How do you grip a small protein surface that mixes aromatic rings with charges of both signs, spread across helix, strand and loop? An antibody has to cover the greasy parts while compensating polar groups for the water they lose. That was the problem posed by our target, a ferrous iron transporter FeoA-like domain-containing protein.

Here is the target sequence: MSGKPLVRLNPGDDAKVERINAGWNATKRLYEMGLNTGAKFKVVKNDRGPIILSLSGNKIAIGRGLAQKIMVNE

And here is the starting antibody Fv: VH: QVQLVQSGAEVKKPGASVKVSCKASGYTFTVLMMNWVRQAPGQGLEWMGEIYEGVGRTYYDEKFQGRVTMTRDTSISTAYMELSRLRSDDTAVYYCARYVPEGGELKVYWGQGTTVTVSS VL: DIQMTQSPSFLSASVGDRVTITCRASQSISYELAWYQQKPEKAPKRLIYKADSLDSGVPSRFSGSGSGTEFTLTISSLQPEDFATYYCQQGYEKPRTFGQGTKLEIK

Folding the sequences together gives this model.
Amino acid sequence: MSGKPLVRLNPGDDAKVERINAGWNATKRLYEMGLNTGAKFKVVKNDRGPIILSLSGNKIAIGRGLAQKIMVNE
Amino acid sequence: QVQLVQSGAEVKKPGASVKVSCKASGYTFTVLMMNWVRQAPGQGLEWMGEIYEGVGRTYYDEKFQGRVTMTRDTSISTAYMELSRLRSDDTAVYYCARYVPEGGELKVYWGQGTTVTVSS
Amino acid sequence: DIQMTQSPSFLSASVGDRVTITCRASQSISYELAWYQQKPEKAPKRLIYKADSLDSGVPSRFSGSGSGTEFTLTISSLQPEDFATYYCQQGYEKPRTFGQGTKLEIK
Repeated sequence: MSGKPLVRLNPGDDAKVERINAGWNATKRLYEMGLNTGAKFKVVKNDRGPIILSLSGNKIAIGRGLAQKIMVNE
Repeated sequence: QVQLVQSGAEVKKPGASVKVSCKASGYTFTVLMMNWVRQAPGQGLEWMGEIYEGVGRTYYDEKFQGRVTMTRDTSISTAYMELSRLRSDDTAVYYCARYVPEGGELKVYWGQGTTVTVSS
Repeated sequence: DIQMTQSPSFLSASVGDRVTITCRASQSISYELAWYQQKPEKAPKRLIYKADSLDSGVPSRFSGSGSGTEFTLTISSLQPEDFATYYCQQGYEKPRTFGQGTKLEIK
């Protein structure tokens, strides 16, 4: 089934943002980081802290609470 | 400055469909998302749904699932909302609202509204 | 869905009065709250975003406060042009629900 929370991905996974179930401010910040609907990324780290992604040649950190609200497809 | 101009008033019979357009005049800015909001006569504001400008991903309020379609044509800076199987209680003014990231904030621009009257 | 409840539904006040309108969310919405003013036959106009940030061009007599579940809109000195209906809207999740509105009448 498509669309699982980003927080449930593992390091090394490639994924694409399907939809964002976040508020206005969080959605704006994700847009500014390039992690909007349709964005492709790779998970670099996902342990107990912020999740580190590789996106368009840059590494970005997102909090686990926000990662729960980003639905992705592998 | 951005102005949003919506299509003109519509009179429809029950069972018909209506498609409302919302065009930005002037030059195009990056739009993060567009919302559609309606207001029945003498009633409050009712959020209908949102279309995300990127890949055109949509979210519809459950009340309108299966009857509403939101689209956009970025080449002409125009968003559309189509509501099908119209009922008399769909009589309302329909507004578009565009959210634009500018100057470190998320600005919102509203269209003038489109009156849709559904009567037998 | 997050329910937004405004209080009062109707308010009558005189020019120069301090007016407070409240909005309660059925669950925490953090700071994702906007206040709108709507005059008859006009589109809504946003006054406040992020609960307490004044939108550009909005008179400084308008202010917002609150976070979580309880929010207020205050007009420090009511003017004749403030006759309108006021709505809160949460932007924390979808659907982005509105309060039922507060109609403000000027005596």

Nothing here was measured: the structures were predicted, and each mutation's effect was inferred from those predictions. Numbering runs sequentially along each chain rather than by an antibody scheme, and I'll call the antibody's residues heavy or light. Each trial was compared with the baseline, the best design up to that point.

The first trial changed light Lys94 to Pro. The lysine had hydrogen-bonded to the backbone of target Ile20. Predicted binding went down. No reliable pose emerged, but proline has no hydrogen-bond donor, which may explain the loss.

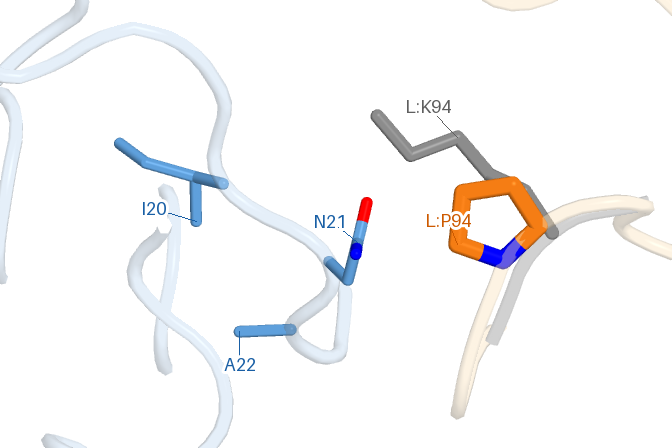
Light Lys94 to Pro, with the old side chain in gray, the new one in orange, and target Ile20, Asn21 and Ala22 in blue. Here and below, any dashes link polar atoms that lie close in one sampled model; the text counts only contacts that most of the models share.

Next came light Glu32 to Met. The glutamate had rested against target Gly23, Trp24 and Asn25, hydrogen-bonding to the backbone of Trp24 and Asn25. The prediction was strongly unfavorable. The variant could not be placed with confidence; presumably a thioether was a poor substitute for a carboxylate facing backbone amides.

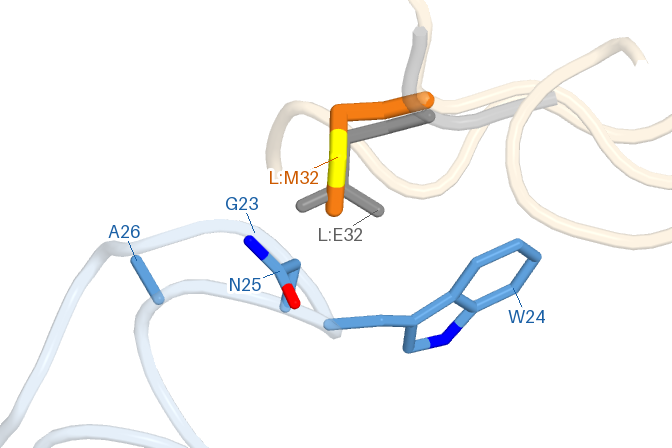
Light Glu32 to Met, overlaid on the earlier pose, with target Gly23 through Ala26.

The third trial paired heavy Tyr52 to Leu with light Glu32 to Asp. The tyrosine had touched target Asn36 and Thr37, while the glutamate held the backbone we just saw. The modelled grip came out looser. With the pose uncertain, the blame could not be divided.

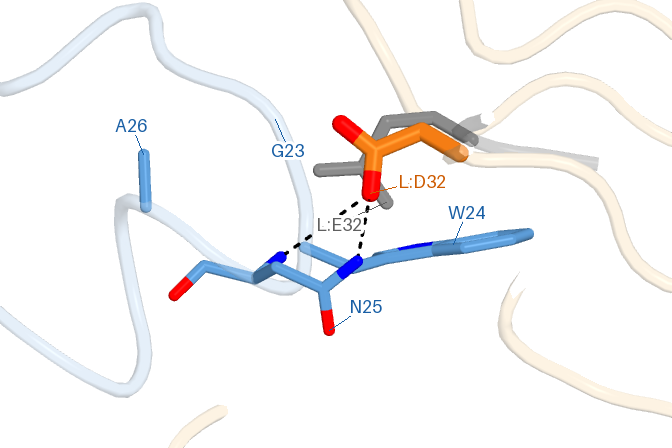
Light Glu32 to Asp, with target Gly23 through Ala26.

Then heavy Tyr52 to Lys replaced that same ring beside target Asn36 and Thr37. The computed outcome was a large loss. There was no trustworthy structure to inspect, though a positive charge may have been costly to bury there.

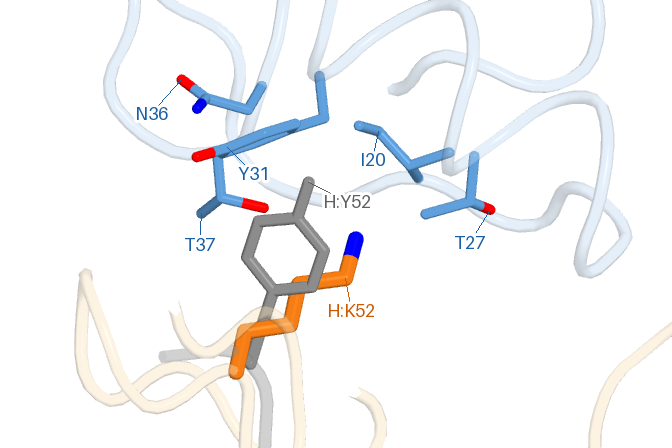
Heavy Tyr52 to Lys, overlaid on the earlier pose, with target Thr27, Tyr31, Asn36 and Thr37.

Light Arg96 to Lys altered a residue that had hydrogen-bonded to the backbone of target Ala22 and leaned on Trp24. When it was introduced, predicted binding declined sharply, and the pose was unresolved. Since the charge was preserved, I would infer that arginine's reach or its flat guanidinium group mattered.

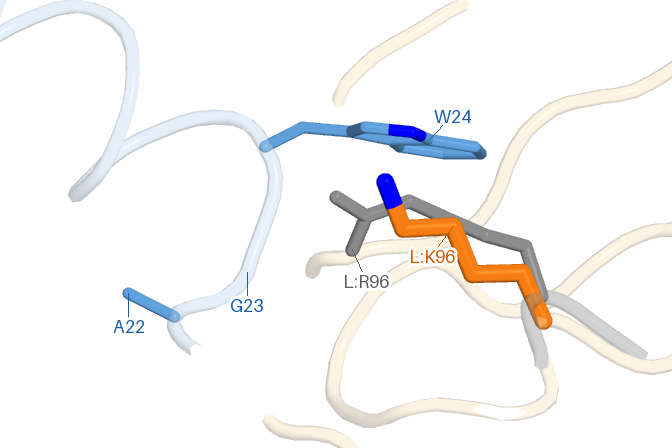
Light Arg96 to Lys, with target Ala22, Gly23 and Trp24.

Still on the starting design, heavy Pro101 to Ile changed a residue lying against target Tyr31. Predicted binding went up, and this became the baseline. Isoleucine touched target Lys28 as well as Tyr31, so its branched side chain probably covered more nonpolar surface along the helix.

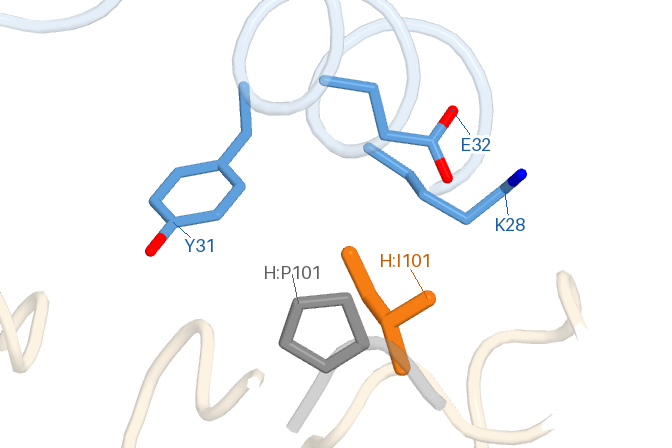
Heavy Pro101 to Ile, with target Lys28, Tyr31 and Glu32.

Light Tyr92 to Glu followed. The tyrosine had hydrogen-bonded to target Lys69 and, backbone to backbone, to Gly23. The prediction was favorable, and the mutation was carried forward. Glutamate kept the backbone bond and formed a salt bridge with Lys69, suggesting that an opposite charge suited this lysine better than a neutral partner.

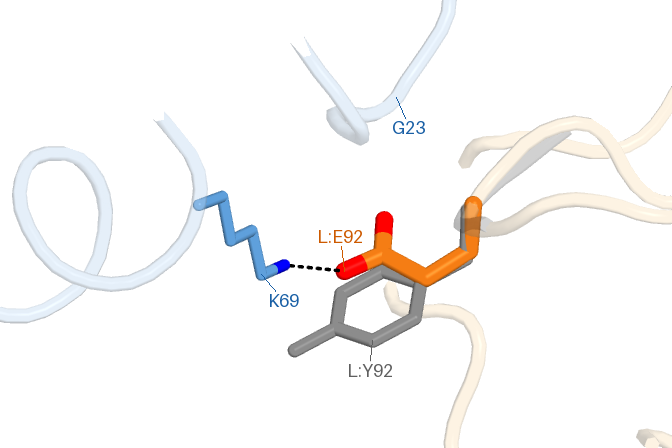
Light Tyr92 to Glu, with target Gly23 and Lys69.

The eighth trial combined heavy Leu32 to Arg with light Tyr31 to Thr. The leucine had touched target Tyr31; the light-chain tyrosine had lain against target Asn25 and hydrogen-bonded to it. The modelled hold stayed about as it was, so the baseline stood. Neither new residue made a lasting contact, and some contacts elsewhere disappeared. However, heavy Val31 and Tyr52 now met target Tyr31, perhaps compensating.

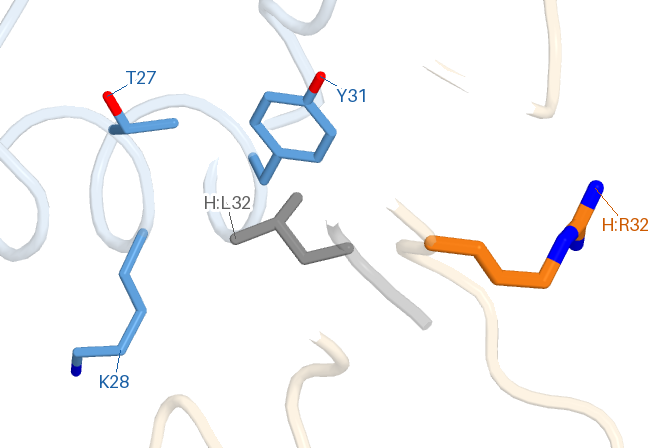
Heavy Leu32 to Arg, with target Thr27, Lys28 and Tyr31.

Heavy Tyr52 to Gln came with heavy Glu53 to Leu. In this baseline the tyrosine sat against target Thr27, and the glutamate had no consistent target partner. The computed outcome was a gain, and both mutations joined the baseline. Gln52 only grazed target Thr37 and Leu53 made no regular contact, so their own contacts don't explain it. The effect may have been indirect, since heavy Val31 gained contact with target Tyr31, and heavy Leu106 with target Lys28.

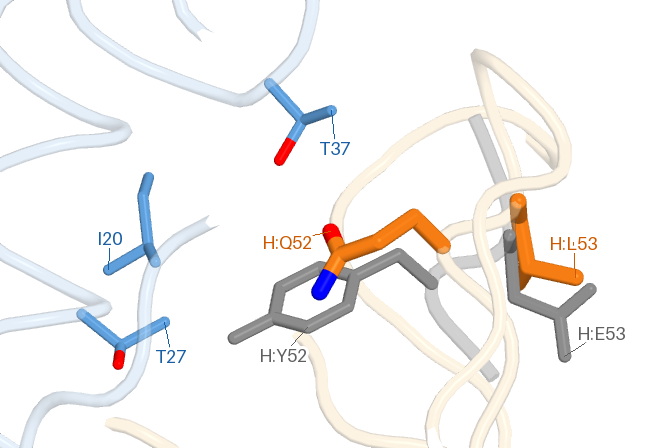
Heavy Tyr52 to Gln and Glu53 to Leu, with target Ile20, Thr27 and Thr37.

Next were light Ala34 to Asp and light Arg96 to Asn. Both original residues had touched target Trp24, with the arginine also bonding to the Ala22 backbone. With these in place, predicted binding fell steeply. Both replacements still met Trp24, but the Ala22 bond was gone. That loss, a carboxylate beside the indole ring, or both could have been responsible.

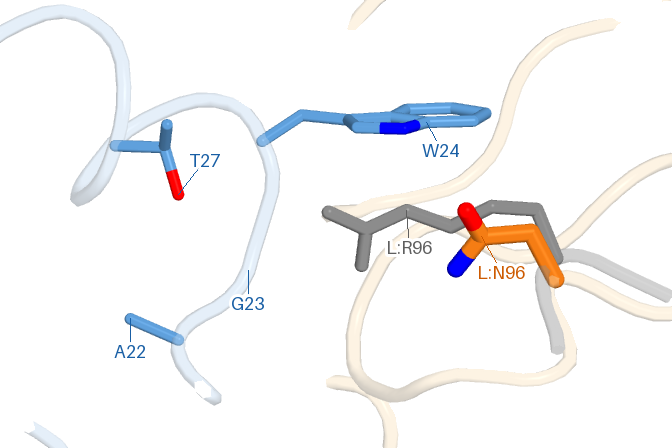
Light Arg96 to Asn, with target Ala22, Gly23, Trp24 and Thr27.

Heavy Val55 to Thr was tried with light Gln90 to Phe. The valine had rested on target Thr37, and the glutamine had just brushed target Trp24. Predicted binding moved downward. Those contacts persisted, but, among other shifts, light Glu92 lost its salt bridge to target Lys69 and light Tyr31 its hydrogen bond to target Asn25. The bulky phenylalanine may have disturbed the light-chain loops, although neither mutation was tested alone.

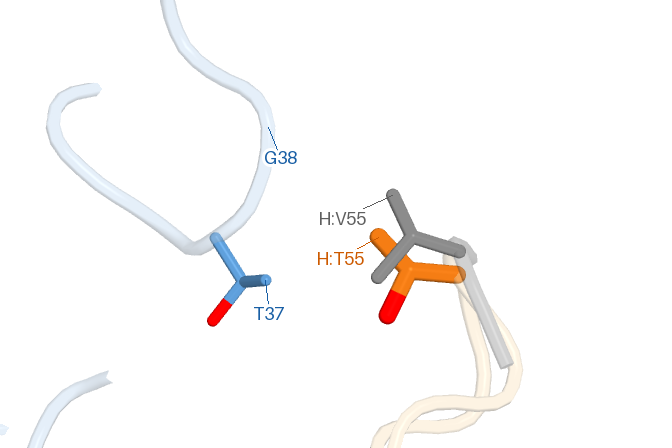
Heavy Val55 to Thr, with target Thr37 and Gly38.

The twelfth trial took heavy Arg57 to Lys and heavy Tyr99 to Phe. The arginine had held target Glu18 by salt bridge and backbone hydrogen bond while touching Thr37; the tyrosine had skimmed target Trp24. The pair had essentially no predicted effect and was not kept. Lysine retained the salt bridge and the Thr37 contact without the backbone bond, while phenylalanine settled against Trp24. Both may have been tolerated, or their effects may have cancelled.

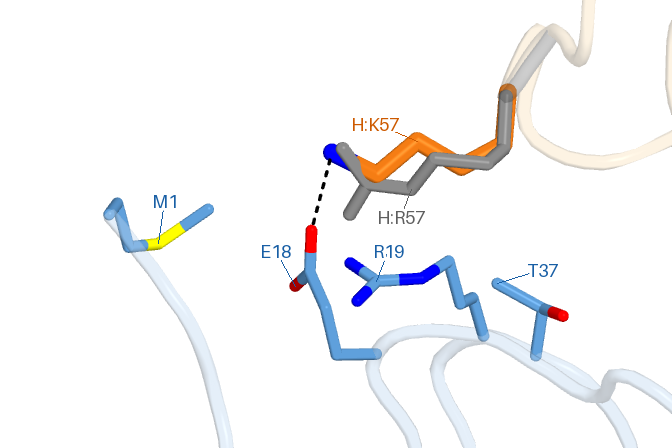
Heavy Arg57 to Lys, with target Glu18, Arg19 and Thr37.

Light Glu32 to Asp then appeared on its own. Here the glutamate lay against target Gly23 and Trp24 and bonded to the backbone of Trp24 and Asn25. The mutation left the modelled hold looser. Aspartate kept those bonds but lost the packing against Trp24, and light Lys94 lost its backbone bond to target Asn21. The extra methylene of glutamate apparently helped the fit.

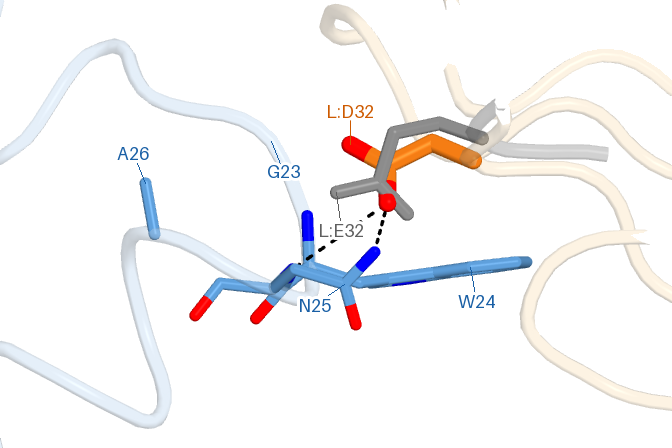
Light Glu32 to Asp, with target Gly23 through Ala26.

Light Gly91 to Asp added a side chain where the antibody's backbone had hydrogen-bonded to that of target Trp24. Against the baseline, this was a large predicted loss. No dependable pose was found, but such a close approach plausibly left little room for a charged side chain.

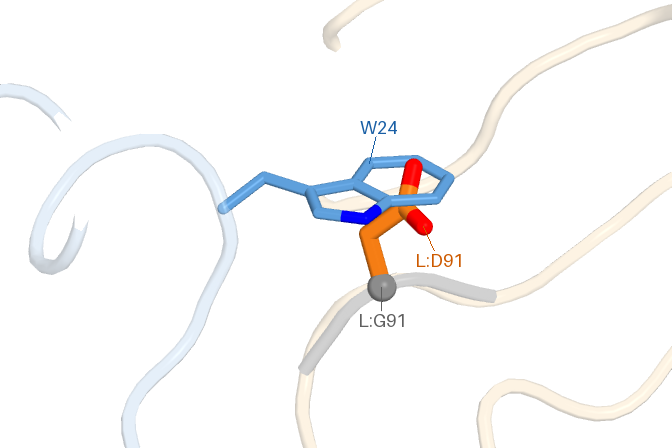
Light Gly91 to Asp, overlaid on the earlier pose, with target Trp24.

Heavy Val31 to Ala shortened a side chain resting on target Tyr31. Predicted binding held roughly steady, and the baseline kept its valine. Alanine scarcely reached the ring, so this contact probably contributed little.

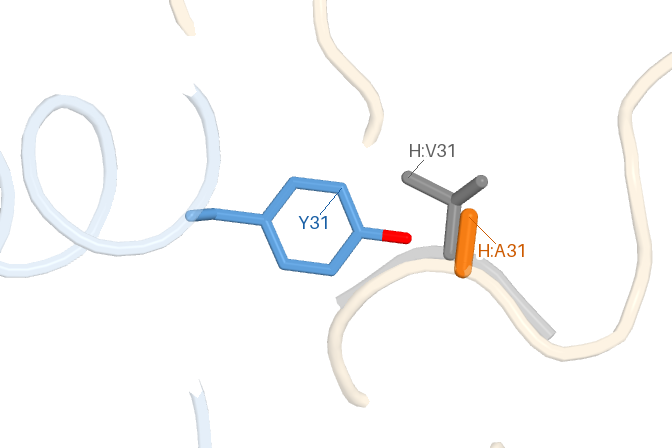
Heavy Val31 to Ala, with target Tyr31.

Heavy Tyr59 to Phe was paired with heavy Tyr99 to Pro. These tyrosines had made only glancing contact with target Asn21 and Trp24, respectively. Predicted binding dropped a long way. Neither replacement consistently reached the target, and light Lys94 lost its backbone bond to target Asn21. Such modest contacts hardly account for the drop; proline may have distorted the third heavy-chain loop, but its effect was not isolated.

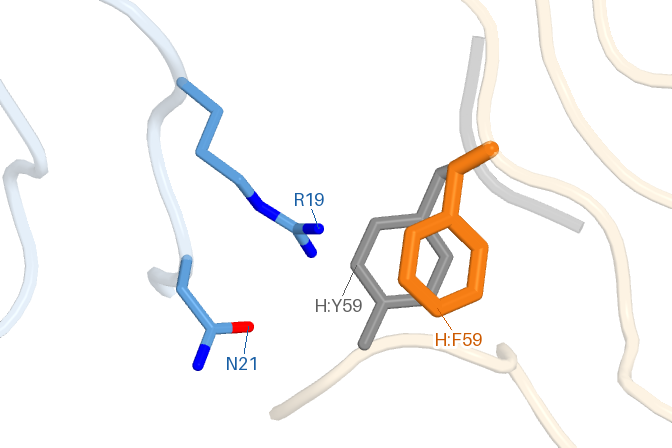
Heavy Tyr59 to Phe, with target Arg19 and Asn21.

Light Glu32 to Leu replaced the carboxylate that bonded to the backbone of target Trp24 and Asn25. The prediction was strongly unfavorable. Leucine merely brushed target Gly23 through Asn25, without those bonds, and light Tyr31, Glu92 and Lys94 lost contacts too. Taken with methionine and aspartate, this suggested that the carboxylate mattered most and its reach came second.

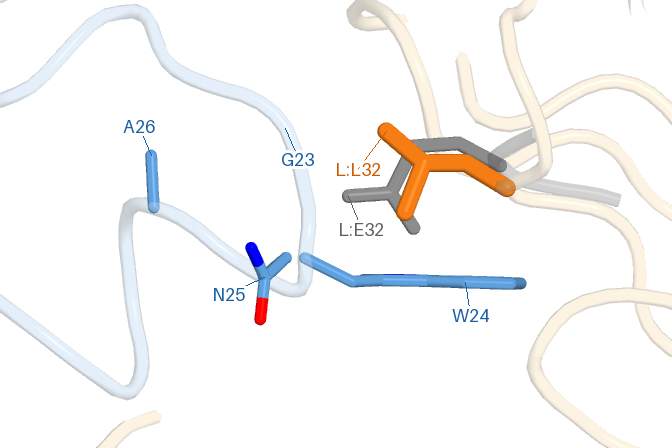
Light Glu32 to Leu, with target Gly23 through Ala26.

The best design overall was therefore the one from the ninth trial, carrying heavy Tyr52 to Gln, Glu53 to Leu and Pro101 to Ile, together with light Tyr92 to Glu. Its predicted binding ranked far above the start's, although confidence in the modelled interface was only moderate.

Here is its sequence: VH: QVQLVQSGAEVKKPGASVKVSCKASGYTFTVLMMNWVRQAPGQGLEWMGEIQLGVGRTYYDEKFQGRVTMTRDTSISTAYMELSRLRSDDTAVYYCARYVIEGGELKVYWGQGTTVTVSS VL: DIQMTQSPSFLSASVGDRVTITCRASQSISYELAWYQQKPEKAPKRLIYKADSLDSGVPSRFSGSGSGTEFTLTISSLQPEDFATYYCQQGEEKPRTFGQGTKLEIK

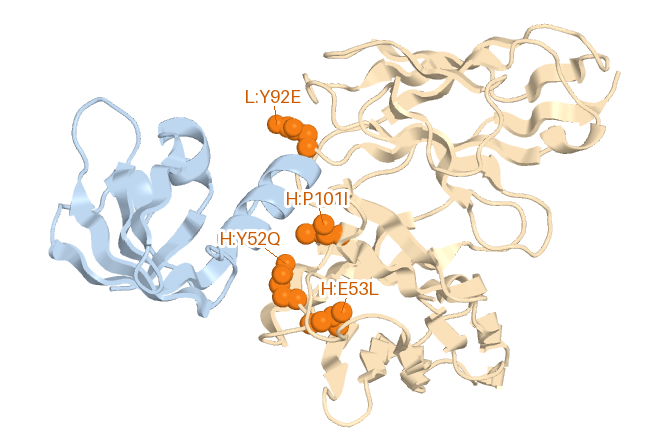
The whole final complex, with the target in pale blue, the antibody in pale orange, and side chains that differ from the start as orange spheres.

So what did this target want from a binder? The predictions favored surrounding target Trp24 while hydrogen-bonding to the backbone from Ile20 to Asn25. The light chain did most of that, through a full-length glutamate at 32, glycine at 91, a donor such as lysine at 94, and arginine at 96. An acid at light 92 complemented target Lys69.

On the heavy chain, the predictions favored a branched hydrophobe at 101, against target Lys28, and glutamine at 52 together with leucine at 53. Nonpolar heavy Leu32, Val55 and Leu106 covered target Tyr31, Thr37 and Trp24, and a positive residue at heavy 57 paired with target Glu18, though none of these was tested alone. Heavy 31 accepted valine or alanine.

The predictions argued against nonpolar or shortened side chains at light 32, aspartate at light 91, proline at light 94, and lysine at light 96 or heavy 52. Paired mutations also cast suspicion on aspartate at light 34 and proline at heavy 99. Where light Glu32 and Arg96 met both the target's backbone and its tryptophan, even a swap that kept the charge weakened predicted binding.